Fitting a minibinder to ScpB

How does a small protein grip a surface where oily side chains lie among charged ones? Covering nonpolar groups is usually favorable, but covering a charge strips away water that a partner must then replace. This is the problem posed by our site on ScpB, a subunit of the bacterial SMC-Scp complex.

Target sequence: MNNITKKIEAILFWRAEPISKKKLAEFLQIPVAEIEKEIATLESELHTRGIVLIRKEDEVMLGTAPEHSTLIERLTKEELHKELGKAGLETLSIVLYFGPVTRSEIDYIRGVNSTFVLRNLMVRGLVERSTNTEDQRSFLYKPTFQMLSFLGLTSVRDMPDYDSAQAELKNFKESQAQEDTSSKEESV

Starting binder, a helical protein of 91 residues: MSRRRKLSSEENKEVLKAFVKYAEEVEEEAKEEGDDEDKFIYSVLADAAKKGGSPKEVMKAVRKEAKKSGYLKKYIKYYLVFRFLIYLALL

The two are predicted to dock like this:
Amino acid sequence: MNNITKKIEAILFWRAEPISKKKLAEFLQIPVAEIEKEIATLESELHTRGIVLIRKEDEVMLGTAPEHSTLIERLTKEELHKELGKAGLETLSIVLYFGPVTRSEIDYIRGVNSTFVLRNLMVRGLVERSTNTEDQRSFLYKPTFQMLSFLGLTSVRDMPDYDSAQAELKNFKESQAQEDTSSKEESV
Amino acid sequence: MSRRRKLSSEENKEVLKAFVKYAEEVEEEAKEEGDDEDKFIYSVLADAAKKGGSPKEVMKAVRKEAKKSGYLKKYIKYYLVFRFLIYLALL
């Protein structure tokens, strides 16, 4: 591993949170294209270890390996069950399967206001929000790198049954549209 | 059929227990808030669980009864929690 690759590893360990490739380039005073090259090298060098590189959009961080030990899976399961409760389970499930989503979309499914539970999940580092480019008065909620790491995932699309959950969401949305315009004898 | 691993008998019992506990918490809040849909779904889920079905069979029964009663809107949150609990057990 060369000196630049080692510096990137050190920065990722020191920050213990996602960092953009642009910010890494700024820290190391090298071009972003060089950062991309060095990140690929680091990823290759880590791929057999218990700590691996996790990518999300233009950000990277260190996390536990996706093929990881039964211990990490058990600890993650226990922690999520113990710490979430009813509101947390509902909200996190919606964000994981249907994110990015607005609070209004979450509230619609839950039938109650989700402001406090979303704040709690954000404080715990499980959910993050960003400005909705389609409607700047709302936020889009999505899982954090930390949440993906707890689940042993590199992407939400790798969740088992992700496609099945999307199909059920589609059926739910179509059912609501039909309810607005049709009688009950055509309920699906 | 999918090639993903299946839950063991013990894992199925743990998933069902966790799901019943979640539904029980929802029902307790419904008693305080007067939400009849959540009370209905809990009653269907608890009855199906007592009959000893797998988690999937219980959820299928819940979906069927929610559809008949017009409570399908609330069903989606139970479905997502159910899928998440299965996923956690498969980890």

Every structure and binding outcome here is computed rather than measured. Each design is made from, and compared with, the best so far, called the reference. Substitutions always refer to the binder.

Q: True or false: R83N would boost the binder's affinity for the target.

A: True, predicted affinity goes up. In the binder's fourth helix, Arg83 rests against target Tyr97 and forms a salt bridge with target Asp161. Asparagine keeps the first contact and adds target Pro160, while binder Tyr79 gains a hydrogen bond to the aspartate. Perhaps something less bulky than arginine fits more easily here. This design becomes the reference.

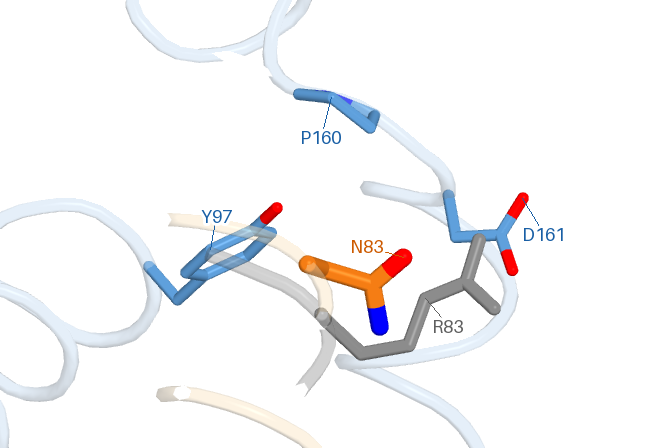
R83N beside target Tyr97, Pro160 and Asp161, with the old side chain gray, the new one orange and target residues blue. Each close-up shows one of several predicted models, with close polar atoms joined by dashes; a bond that most other predictions lack is treated as absent in the text.

Q: Does Y22N weaken or strengthen the association?

A: It is predicted to do neither. Tyr22, in the binder's first helix, touches target Lys86 and Leu89 and hydrogen-bonds to target Glu90. Asparagine loses all of this, but binder Asp38 gains a salt bridge to that lysine, which may compensate. The reference stays.

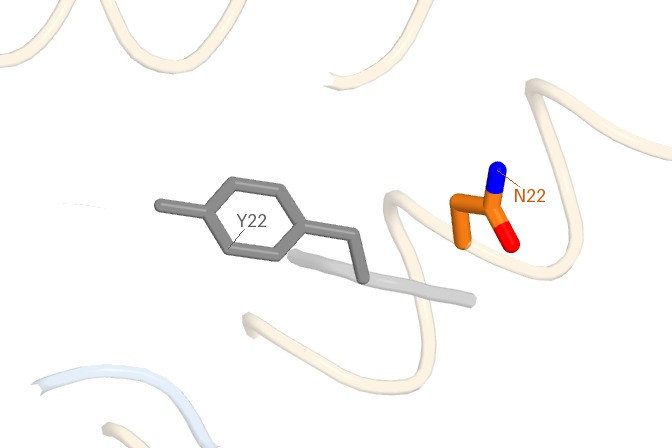
Y22N, with the old binder overlaid on the new pose and no target residue near enough to draw.

Q: What's the binding verdict on N83Y?

A: Unfavorable: weaker predicted binding. Tyrosine hydrogen-bonds to target Asp161, but it leaves target Tyr97, and binder Tyr79 loses its own bond to the aspartate. The large ring may fit awkwardly, so the binder keeps Asn83.

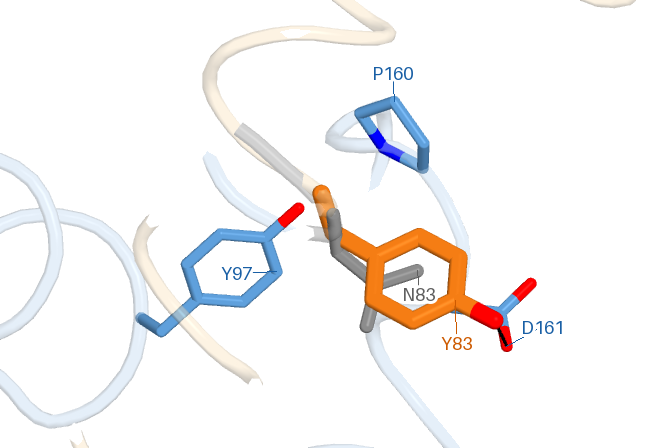
N83Y beside target Tyr97, Pro160 and Asp161.

Q: After N83L, Y87V and L91F, does the binder bind more or less avidly?

A: Apparently neither; modelled binding looks unchanged. Binder Leu83 still meets target Tyr97, while binder Val87 and the terminal Phe91 both touch target Leu151. These nonpolar contacts may offset losing the tyrosine's hydrogen bond to that leucine's backbone. None of the set is adopted here.

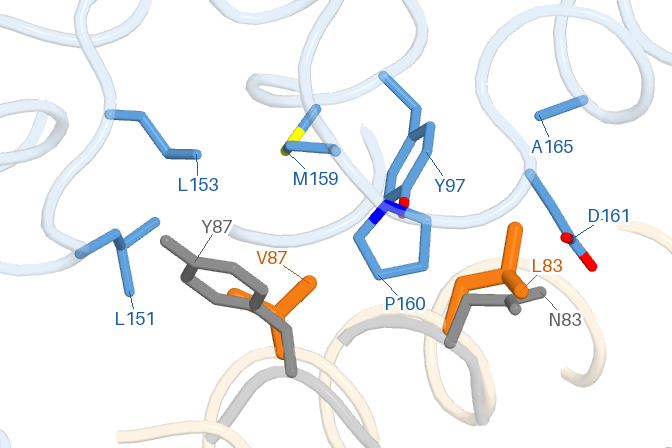
Y87V and N83L among target Tyr97, Leu151, Pro160 and Asp161.

Q: What would you expect I76L, F84Y and L88I to do to binding, if anything?

A: Probably nothing, by the prediction. Along the binder's fourth helix, Leu76 adds target Leu169, Tyr84 keeps most of phenylalanine's leucine neighbors, and Ile88 trades target Leu80 for Lys77. Similar side chains seem to do similar work, and the reference stands.

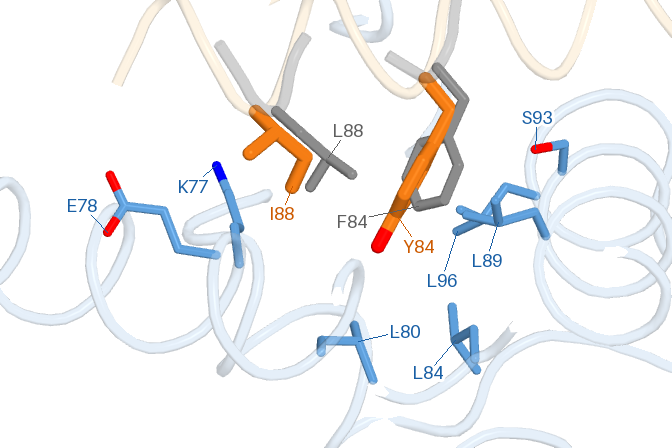
F84Y and L88I near target Lys77, Leu80, Leu89 and Leu96.

Q: True or false: V26D would raise affinity.

A: False; computed affinity goes down. In the first helix, binder Val26 lies against target Lys86. Aspartate adds a salt bridge to it, but also sits near the negative target Glu90. Repulsion and the cost of shedding water plausibly outweigh the new pairing. Valine stays.

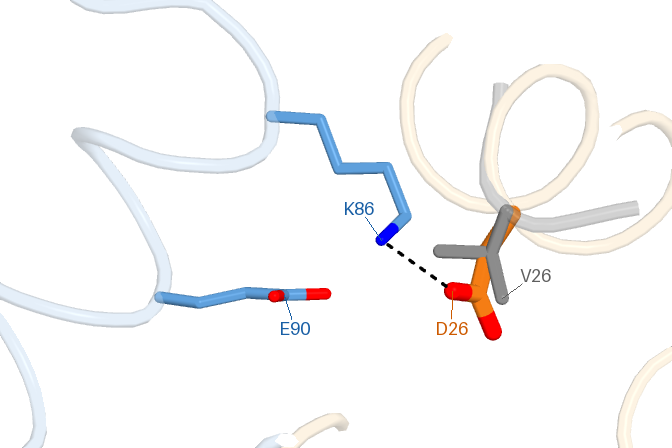
V26D with target Lys86 and Glu90.

Q: Do R63M, I76P and L80F together weaken or strengthen the association?

A: They weaken it greatly in the prediction. Binder Met63 loses the salt bridge to target Glu168. Binder Pro76 keeps only target Phe172, giving up Phe98, Ile109 and Glu168, while binder Phe80 retains leucine's partners. Proline's tendency to disrupt helices makes it a suspect, but the effects cannot be separated. All are discarded.

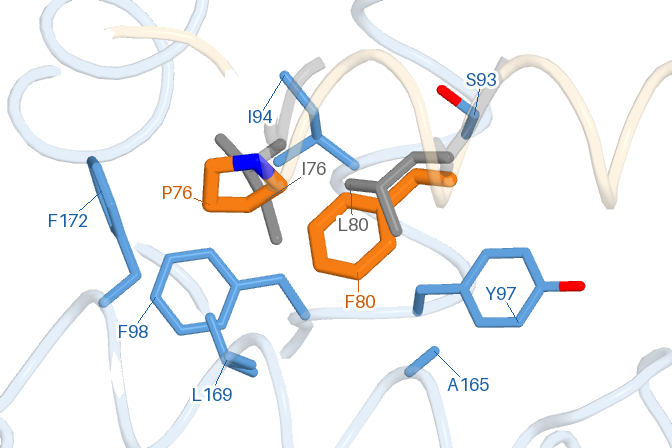
L80F and I76P near target Ile94, Tyr97, Phe98 and Phe172.

Q: What's the verdict on Y22R, E25F, R63K and K77L?

A: Unfavorable: binding is expected to weaken. Binder Arg22 exchanges tyrosine's contacts for a hydrogen bond to the target His81 backbone. Binder Phe25 loses the bond to the target Lys86 backbone, and binder Lys63 lets go of target Glu168. Binder Leu77 settles against target Glu90, Ile94, Ile109 and Arg110, apparently without repaying those losses. The reference holds.

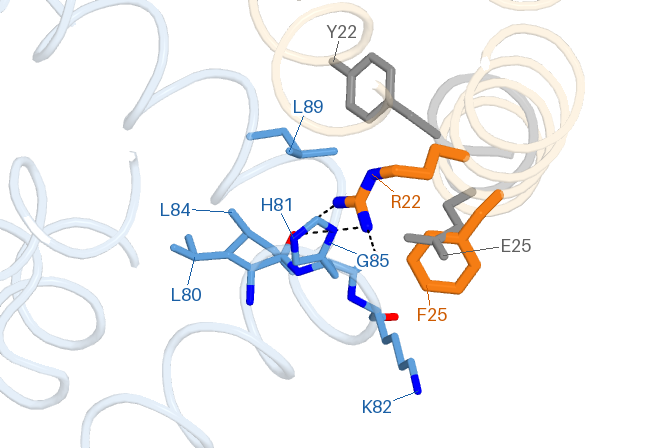
Y22R and E25F near target His81, Leu84 and Gly85, with the old binder overlaid on the new pose.

Q: After R4N, E25R and L91Q, is the target bound more or less avidly?

A: More avidly, the prediction suggests. Binder Glu25 sits near the like-charged target Glu83; arginine removes that pairing and hydrogen-bonds to the backbone of target Lys82 instead of Lys86. Binder Asn4 and Gln91 only graze the target. Elsewhere, binder Asp35 and Asp38 gain salt bridges to target Lys86, while binder Tyr22 releases target Glu90. Better charge matching is plausible, though no substitution can take sole credit. All three enter the reference.

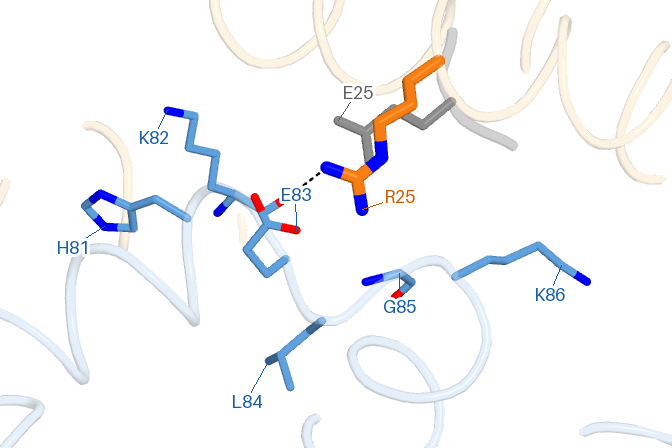
E25R near target Lys82, Glu83 and Lys86, with the old binder overlaid on the new pose.

Q: What, if anything, should L80N do to binding strength?

A: Probably weaken it, and the predicted loss is large. Binder Leu80 nestles against target Ser93, Ile94, Tyr97 and Phe98. Asparagine loses the isoleucine contact and brings an amide into a largely oily patch without gaining a hydrogen bond, which is likely costly. Leucine stays.

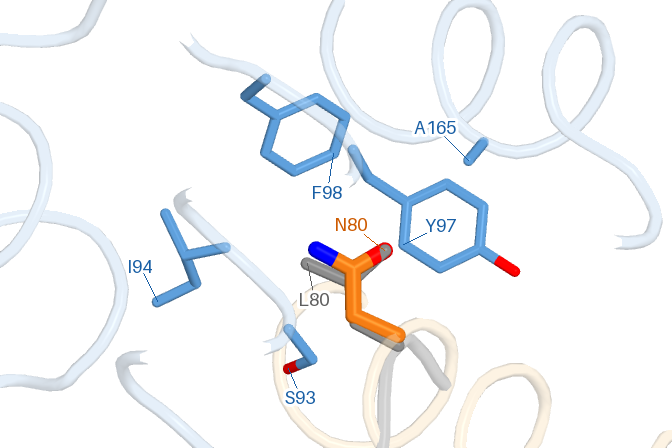
L80N among target Ser93, Ile94, Tyr97 and Phe98.

Q: True or false: S2E, I76L, F84L and Y87V would boost affinity.

A: True, modelled affinity rises. Binder Glu2 makes no lasting contact, and binder Leu76 adds target Ile109. Binder Leu84 keeps target Leu89, Leu92, Leu96 and Leu151, while binder Val87 gives up a hydrogen bond but still touches target Leu151, Met159 and Pro160. Binder Leu88 and Gln91 now also lean on target Leu151, the glutamine bonding to the backbone of target Phe150. Smaller side chains may let the helix end settle closer, but the gain belongs to the whole set, which joins the reference.

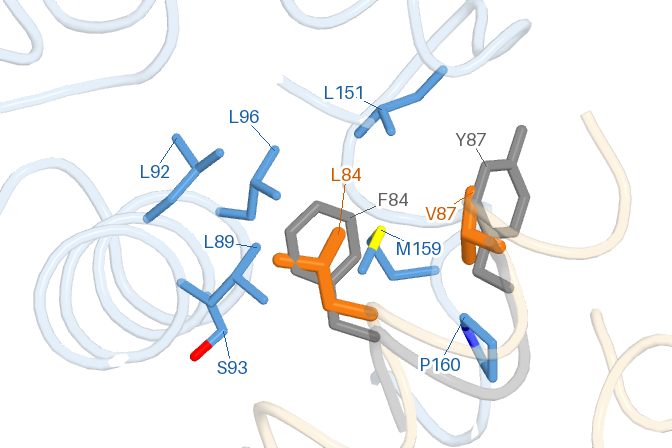
F84L and Y87V among target Leu89, Leu92, Leu96, Leu151 and Pro160.

Q: Does the design with R25K, V26F, D35S and Q91L weaken or strengthen the association?

A: Neither, as computed. Binder Lys25 and Leu91 lose hydrogen bonds to the target backbone, and binder Ser35 loses the salt bridge to target Lys86. Binder Phe26 spreads across target Gly85, Lys86 and Leu89, possibly balancing the account. The reference is unchanged.

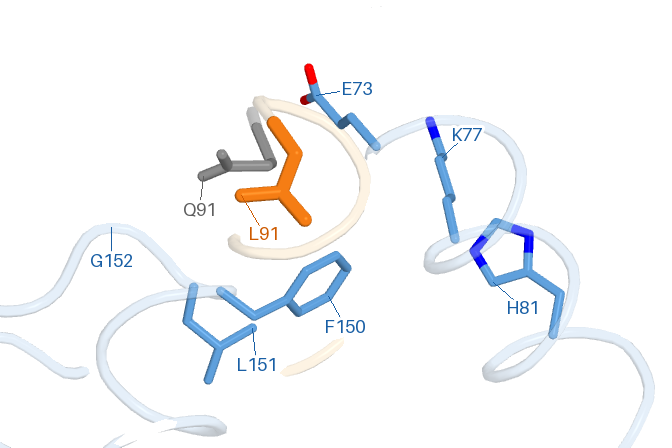
Q91L near target Phe150, Leu151 and Gly152.

Q: What's the binding verdict on N83M?

A: Indifferent: no real predicted change. Methionine keeps asparagine's contacts with target Tyr97 and Pro160 and adds Asp161. A flexible, neutral chain seems acceptable where the larger arginine and tyrosine fare worse. The reference retains asparagine.

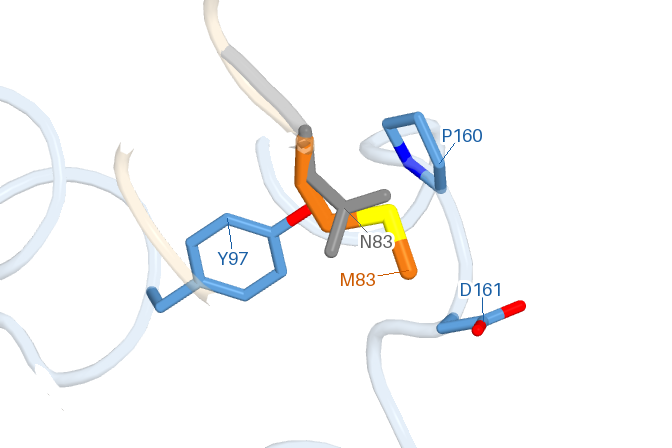
N83M beside target Tyr97, Pro160 and Asp161.

Q: After E29Y, does the binder hold on more or less avidly?

A: Apparently neither; predicted binding stays level. In this reference, the first-helix glutamate has no stable target partner, and tyrosine finds none either. The substitution is not kept.

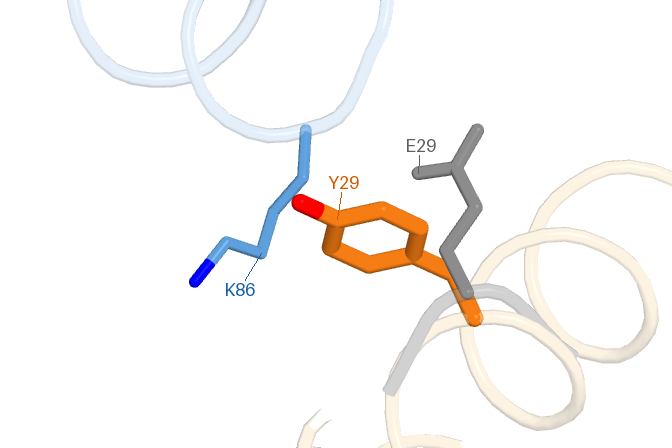
E29Y shown with target Lys86.

Q: What would you expect K56Q to do to binding?

A: Probably nothing, according to the prediction. Lys56, in the binder's third helix, forms a salt bridge with target Asp161 that glutamine loses. Water competes well for charged groups, so this pairing may be worth little. The reference stands.

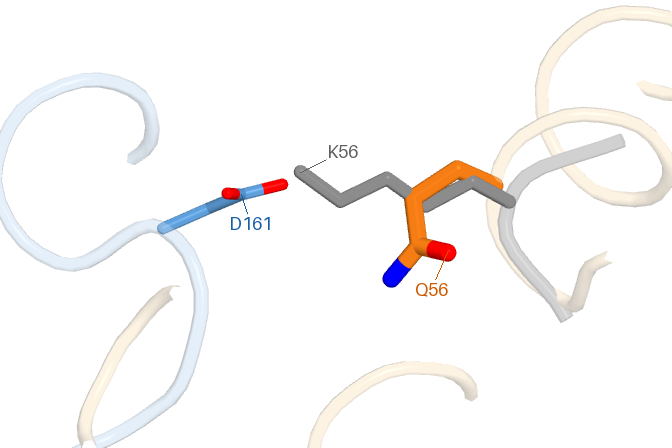
K56Q shown with target Asp161.

Q: True or false: Y22F, K56G, L76I and L80D would raise affinity.

A: False; predicted affinity falls steeply. Binder Phe22 adds target Gly85 and Lys86, binder Gly56 loses target Asp161, and binder Ile76 loses target Ile109, Leu169 and Phe172. Binder Asp80 leaves target Ile94 and sets a charge against target Tyr97 and Phe98. Given L80N, this is the likeliest culprit, although it is not isolated here. The set is dropped.

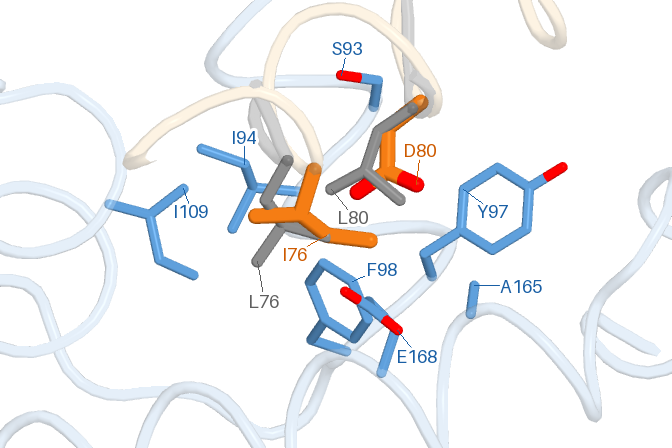
L76I and L80D near target Ile94, Tyr97, Phe98 and Ile109.

Q: Do R25Y, E33M, K56R and Y79Q weaken or strengthen the association?

A: They are predicted to do neither. Binder Tyr25 trades a backbone hydrogen bond for contact with target Gly85, and binder Arg56 preserves the bridge to target Asp161. Binder Met33 and Gln79 have no lasting partners, the latter giving up target Asp161, Ala165 and Glu168. New hydrogen bonds from binder Asn83 to target Tyr97 and the Pro160 backbone may compensate. The reference stays.

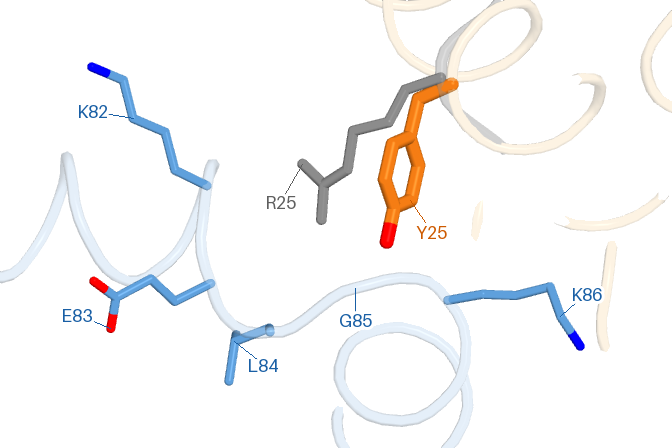
R25Y near target Lys82, Glu83 and Gly85.

The best design overall carries S2E, R4N, E25R, I76L, R83N, F84L, Y87V and L91Q. It is predicted to bind far better than the start, and its interface is modelled with confidence.

Final sequence: MERNRKLSSEENKEVLKAFVKYAERVEEEAKEEGDDEDKFIYSVLADAAKKGGSPKEVMKAVRKEAKKSGYLKKYLKYYLVFNLLIVLALQ

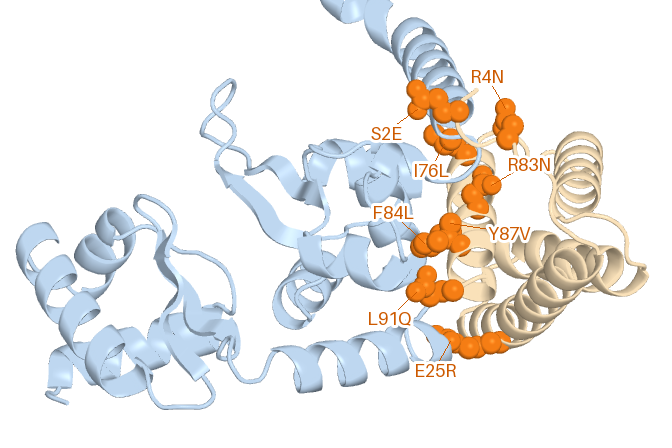
The final complex, with the target pale blue, the binder pale orange and side chains that differ from the start as orange spheres.

What does ScpB want from a binder? The predictions favor an aliphatic face on the fourth helix. Its clearest requirement is leucine at binder position 80, against target Ile94, Tyr97 and Phe98. On either side, binder Leu76 meets the target's Phe98 and Phe172, while binder Leu84, Val87 and Leu88 gather around target Leu151, though these positions are only varied in combinations. Binder position 83 does best with a neutral side chain of modest bulk, such as asparagine or methionine.

At the edges, the favored design offers Arg25 and Gln91 to the target backbone, and Asp35 and Asp38 to target Lys86, but several such polar contacts appear replaceable. The predictions argue against a polar or charged residue at binder position 80, arginine or tyrosine at 83, aspartate at 26 beside target Glu90 and, less certainly, proline at binder position 76.